Mutating a nanobody against a Flavobacterium receiver domain

A phenylalanine sits on a helix of the target, an oily ring in a stretch otherwise crowded with aspartates and glutamates. The target is a response regulator receiver domain-containing protein from Flavobacterium, and the binder is a nanobody of 113 residues. Every structure here is computed, and every change in binding is a prediction rather than a measurement.

Target sequence: MITNAHQLTPAPQNLPVQKTCFFIDDDEDDRDFFCAAIQEIDPTIKCVFATDGIDAMSQLHAGEWVPDYIFVDMNMPLMDGKQCLVEIKKIQRLQNVPTYLYSTSSNPKLVAEILDMGATDFLIKPTSMVALEHLLKEIVV

Starting nanobody: DVQLQASGGGSVQAGGSLRLSCVASQNINIFKLLGWYRQVPGSQRERVALIGKKKARYAGSVEGRFTISRDNAKNSIYLQMNNLKPEDSAVYYCRAEGDGVYWGQGTQVTVSS

Predicted complex (target, then binder):
């Protein structure tokens, strides 16, 4: 009788790694628009939210998880986007995580400053879903 | 169980206006996003407009011509469609997103040249 060599355990299944976007914004609508855009681009990408910089830092310190992307709203009460960027960059496991500042407006001096502080880029919040999807597709694809 | 009822479609000449209504069976504040989508036969549904609690977003093709609004007291959202073009002809669906996704029945909009 032939021993059934085909009963070998299949190679470990490499489940698709679910990418995670960590989106830090105090505006409920902006969080919901961001997630809708991500879902349109790739519904397998998980959106995790923080409602402000303090909430964000609490979540980042509570665990050992590493988001694939971090987006930080520039204008938040209590801990603004620049302060949040500084605190994120102090966390060694997060130093190589692409971190984007996300704002309704900018100026060249502010952009240069946040890039020098270690931000990956400064993004202007689009006012249409198509523009938002195009912007995010260049980042998360 | 959420029910959405869309209405207000019809036939109109190019350049005309229509207003679509969608009434929810529940308080629309429970939803994260509400919106209008449209579909031409043989194509995917495309997003036309979204509205959150305070902000709205539009497809580029309708921006400046269409306005989405909400009336929480009436559990309704609306789509005011101005300066209609033949390419706006489609079945329009309202959609609500919260813990799940809910669709209304379609309402036909036909714009003739």

Residues are numbered sequentially along each chain, without an antibody numbering scheme. The phenylalanine is the target's F33. Its helix also carries E28, D29, D30, D32, A36 and E40, with D27 in the loop just before. A second stretch of the target supplies the loop residues P126, T127 and S128 and the helical M129, L132 and E133.

The nanobody meets this site mainly through CDR2, with help from K32 and L33 in CDR1 and from the framework residue R47, which forms salt bridges with the target's E40 and E133. Each trial mutates the current lead, the best design so far, which at first is the starting nanobody.

Trial 1 makes R57->Y in CDR2, and this variant is predicted to be a weaker binder than the current lead. The arginine forms a salt bridge with the target's D30 while lying against F33, T127, S128 and M129. Tyrosine keeps those neighbours but trades the salt bridge for a hydrogen bond to the backbone of P126. The cost could come from the lost charge or from fitting a rigid ring where a flexible chain lay.

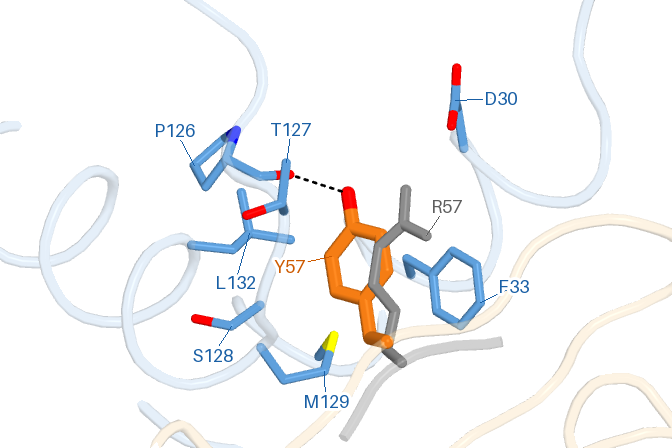
R57->Y near the target's D30, F33, P126 and M129, with the old side chain gray, the new one orange and target residues blue. Each close-up shows one of several predicted models, with close polar atoms joined by dashes; the text counts only contacts that most of the models share.

Trial 2 changes G52->N in CDR2, and the computed verdict is strongly destabilizing for binding. The glycine only grazes the target's D29 and F33, and with asparagine the complex cannot be placed reliably. Glycine takes little room and permits unusual backbone angles, and either property may matter here.

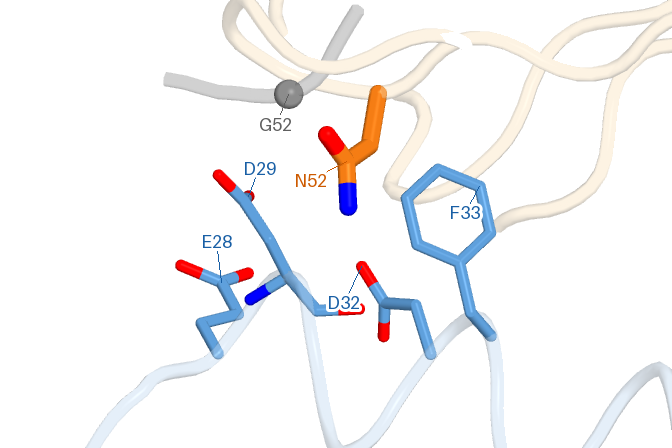
G52->N beside the target's E28, D29, D32 and F33.

In trial 3, if the binder takes on L33->Q, L50->V and K54->N, its engagement with the target is expected to be severely impaired. In the current lead, L33 rests against the target's D32 and F33, L50 in CDR2 meets M129, and K54 makes a backbone hydrogen bond with D29. The variant has no dependable bound arrangement. Making one leucine polar and shortening the other plausibly weakens hydrophobic contact, but no single mutation can be blamed.

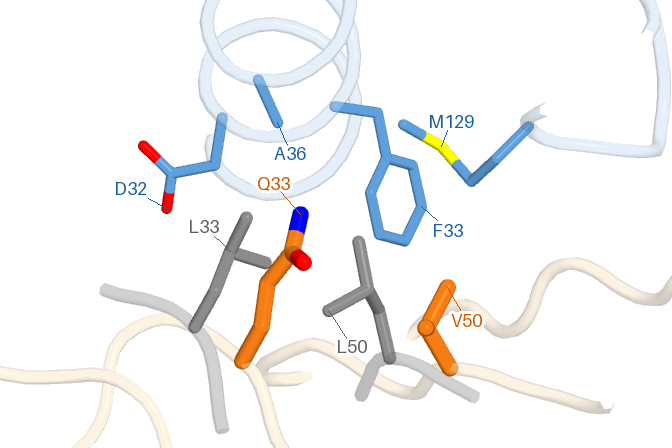
L33->Q and L50->V with the target's D32, F33, A36 and M129.

Trial 4 tests K54->R alone, a probable wash in the prediction. Arginine keeps the backbone hydrogen bond with the target's D29 and adds a salt bridge with D27. An exposed charge pair must compete with water, which may be why it brings no clear gain. The current lead keeps its lysine.

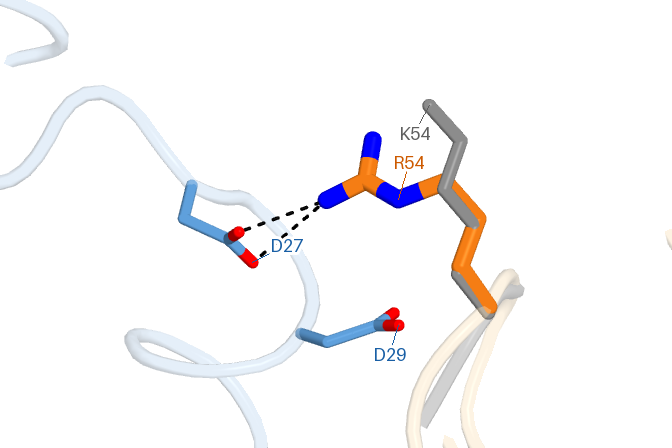
K54->R beside the target's D27 and D29.

According to the prediction, trial 5's A56->L in CDR2 makes the binder much worse at holding the target. Alanine and leucine both just brush the target's F33, so the contacts do not explain the drop.

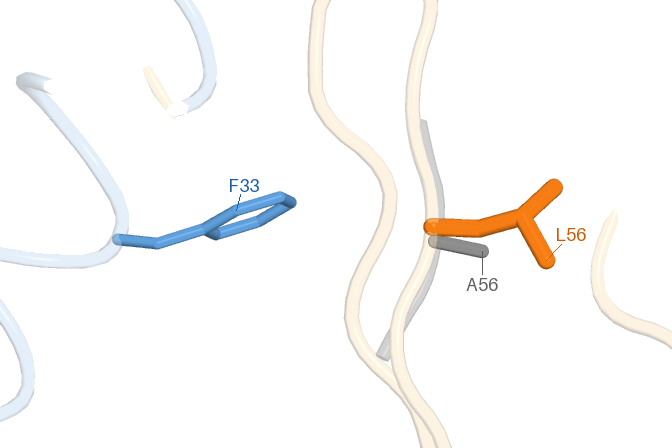
A56->L near the target's F33.

Trial 6 combines K55->R and R57->M in CDR2 with V101->P in CDR3, and the variant is predicted to be a stronger binder. R55 keeps the lysine's salt bridges with the target's D27 and D30 and its backbone hydrogen bond with D29, though it no longer lies snugly against D29 and F33. M57 gives up the salt bridge with D30, retains F33, T127, S128 and M129, and reaches L132. Position 101 has no lasting target contact either way, while the binder's R47 settles against E40.

A flexible, nonpolar methionine seems well matched to its hydrophobic neighbours, and a charge at position 57 appears dispensable in this combination. The credit cannot be divided, however, and all three mutations pass into the current lead.

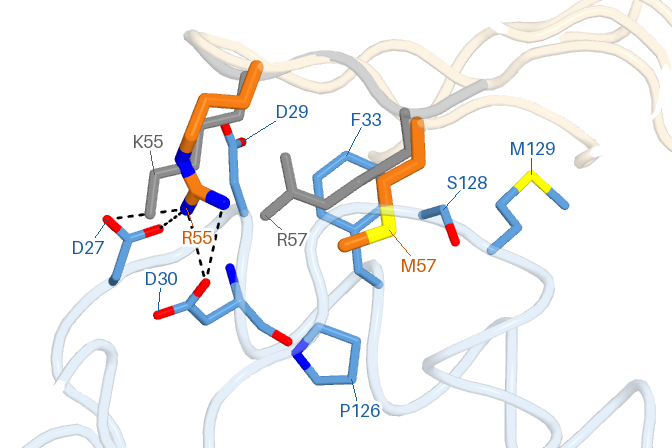
R57->M and K55->R with the target's D27, D29, D30, F33 and M129.

Trial 7 brings together G52->A, R55->D and Y58->W, all in CDR2, and the computed verdict is heavily destabilizing. No reliable complex emerges. Aspartate puts a negative charge where arginine paired with the target's D27 and D30, so repulsion is a reasonable suspect. Yet alanine also adds bulk at position 52, and tryptophan enlarges a residue that skims the target's S128, M129 and V130, so the cause stays open.

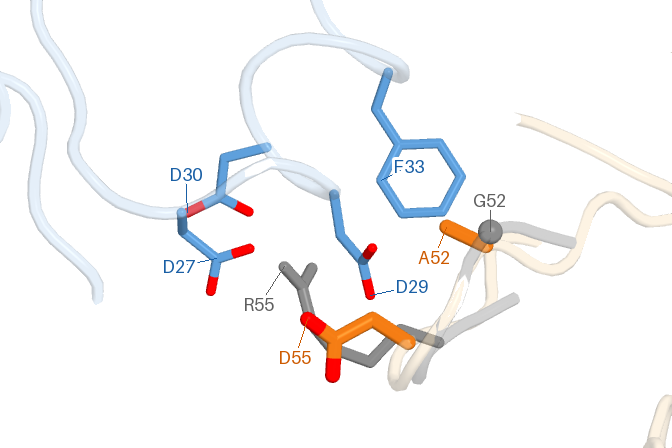
R55->D and G52->A with the target's D27, D29, D30 and F33.

In trial 8, if the binder takes on L33->W, its engagement will likely be impaired, by the prediction. Leucine touches the target's D32 and F33, whereas tryptophan touches D32 and A36. The binder's R47 also loses its salt bridge with E40. The large ring seems unable to sit against the phenylalanine as leucine does.

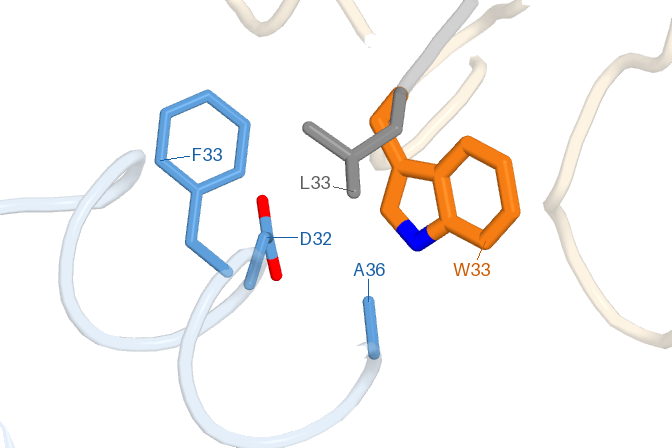
L33->W beside the target's D32, F33 and A36.

Trial 9 tries K53->Y in CDR2, a probable large impairment in the model. The backbone hydrogen bond with the target's D29 survives, but the salt bridge with E28 becomes simple contact with a neutral ring. Elsewhere, the binder's R55 gains contact with F33 and R47 eases away from E40. The lost charge pairing with E28 is the likeliest explanation.

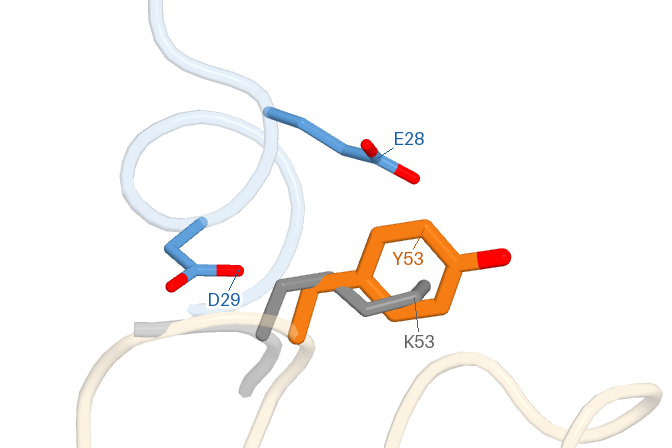
K53->Y beside the target's E28 and D29.

According to the prediction, trial 10's D99->S in CDR3 makes the binder worse at holding the target. Neither residue keeps any regular contact with it. The binder's M57 does lose touch with the target's L132, but that distant shift hardly explains the result.

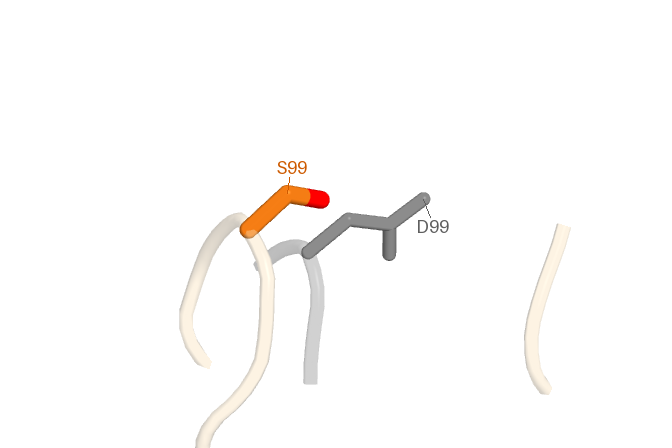
D99->S, with no target residue close enough to be drawn.

Trial 11 makes K32->R in CDR1, and the variant is predicted to be a weaker binder. Both side chains are positive and both lie against the target's D32. The contacts offer no reason for the loss, a reminder that a conservative mutation is not always free.

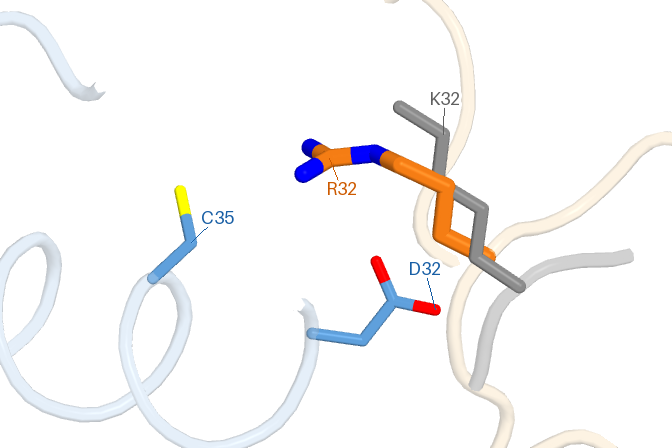
K32->R near the target's D32 and C35.

Trial 12 changes L50->R, R55->Q and A56->I, and the computed verdict is sharply destabilizing for binding. The variant finds no trustworthy position on the target. Arginine brings a charge to a leucine's place beside the target's M129, glutamine cannot form salt bridges with D27 and D30, and isoleucine enlarges position 56, where leucine already fared badly. Any of these could contribute.

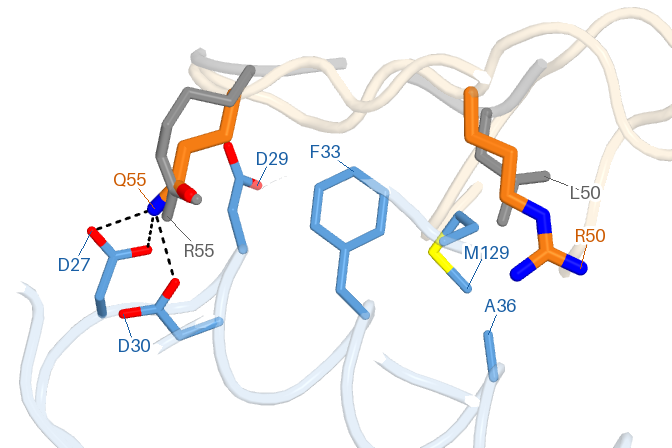
R55->Q and L50->R with the target's D27, D30, F33 and M129.

In trial 13, if the binder takes on R55->Y, its engagement with the target is expected to be enhanced. The salt bridges from this position to the target's D27 and D30 disappear, while the backbone hydrogen bond with D29 remains. Tyrosine lies against D29 and F33 and hydrogen bonds to D30, including its backbone. The binder's K54 now pairs with D27, and L50 gains contact with F33.

Tyrosine probably suits this spot because it offers a ring to the phenylalanine and a polar group to the aspartate, while a neighbouring lysine takes over the charge pairing. Y55 is carried into the current lead.

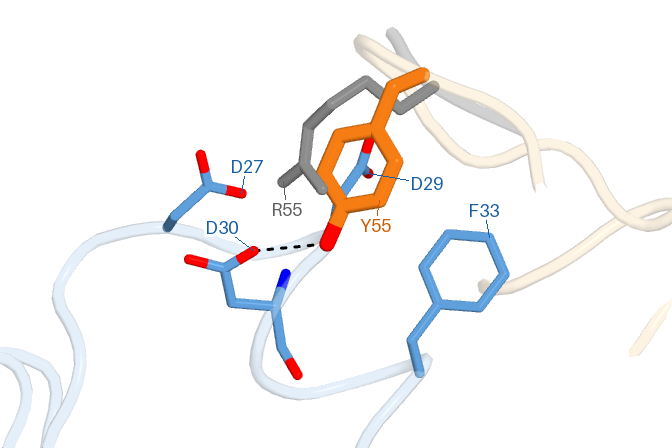
R55->Y with the target's D27, D29, D30 and F33.

Trial 14 applies G52->N to this updated lead, a probable large impairment according to the model. Glycine still only grazes the target's D29 and F33, and asparagine again leaves the complex without a reliable arrangement. The repeat suggests a constraint of space or loop shape that persists as nearby residues change.

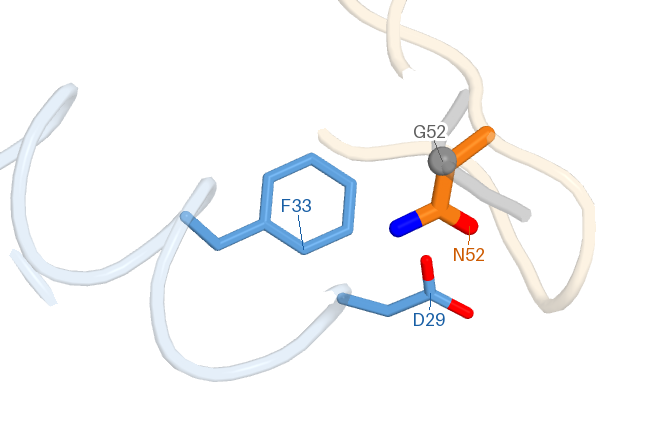
G52->N near the target's D29 and F33.

According to the prediction, trial 15's L33->Y makes the binder far worse at holding the target. Tyrosine leaves the target's D32 and F33 and touches only A36. The binder's R47 gains contact with A36 and a hydrogen bond to its backbone, but Y55 loses its hydrogen bond to the backbone of D30. As with tryptophan, an aromatic ring here seems to cost the fit against F33.

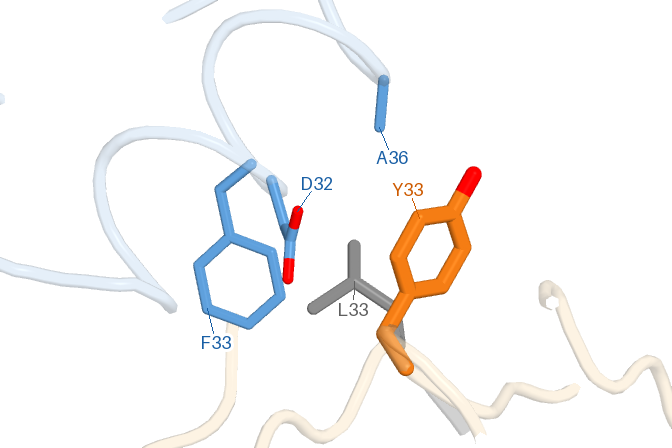
L33->Y beside the target's D32, F33 and A36.

The best design overall is the one from trial 13. It differs from the start by K55->Y, R57->M and V101->P, and it is predicted to bind better, with a confidently modelled interface.

Final nanobody: DVQLQASGGGSVQAGGSLRLSCVASQNINIFKLLGWYRQVPGSQRERVALIGKKYAMYAGSVEGRFTISRDNAKNSIYLQMNNLKPEDSAVYYCRAEGDGPYWGQGTQVTVSS

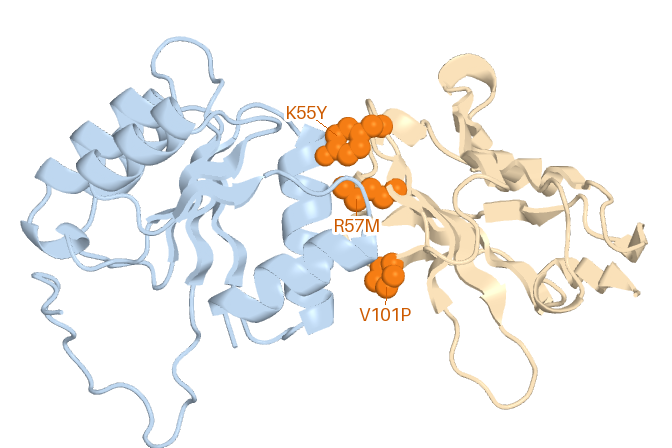
The whole final complex, with the target pale blue, the binder pale orange and the side chains that differ from the start as orange spheres.

For this target, the predictions favor a hydrophobic centre with positive charges around it. The binder's L33, L50, Y55 and M57 gather around the target's F33, with L50 and M57 also covering M129. Leucine is preferred to a large aromatic at position 33, and tyrosine to arginine at 55, where it can also hydrogen bond to D30. Methionine fits at 57, although it was only tested alongside other mutations.

Around that centre, the predictions favor lysine at binder position 53 for the target's E28, lysine or arginine at 54 near D27, and lysine at 32 against D32. R47, never mutated, pairs with E133, and positions 53 to 55 hold D29 through backbone hydrogen bonds. They favor leaving G52 and A56 small and keeping D99, although these make little or no target contact. They argue against tyrosine at 53 or 57 and, less certainly because the evidence comes from combined mutations, against an acid at 55 or a charge at 50.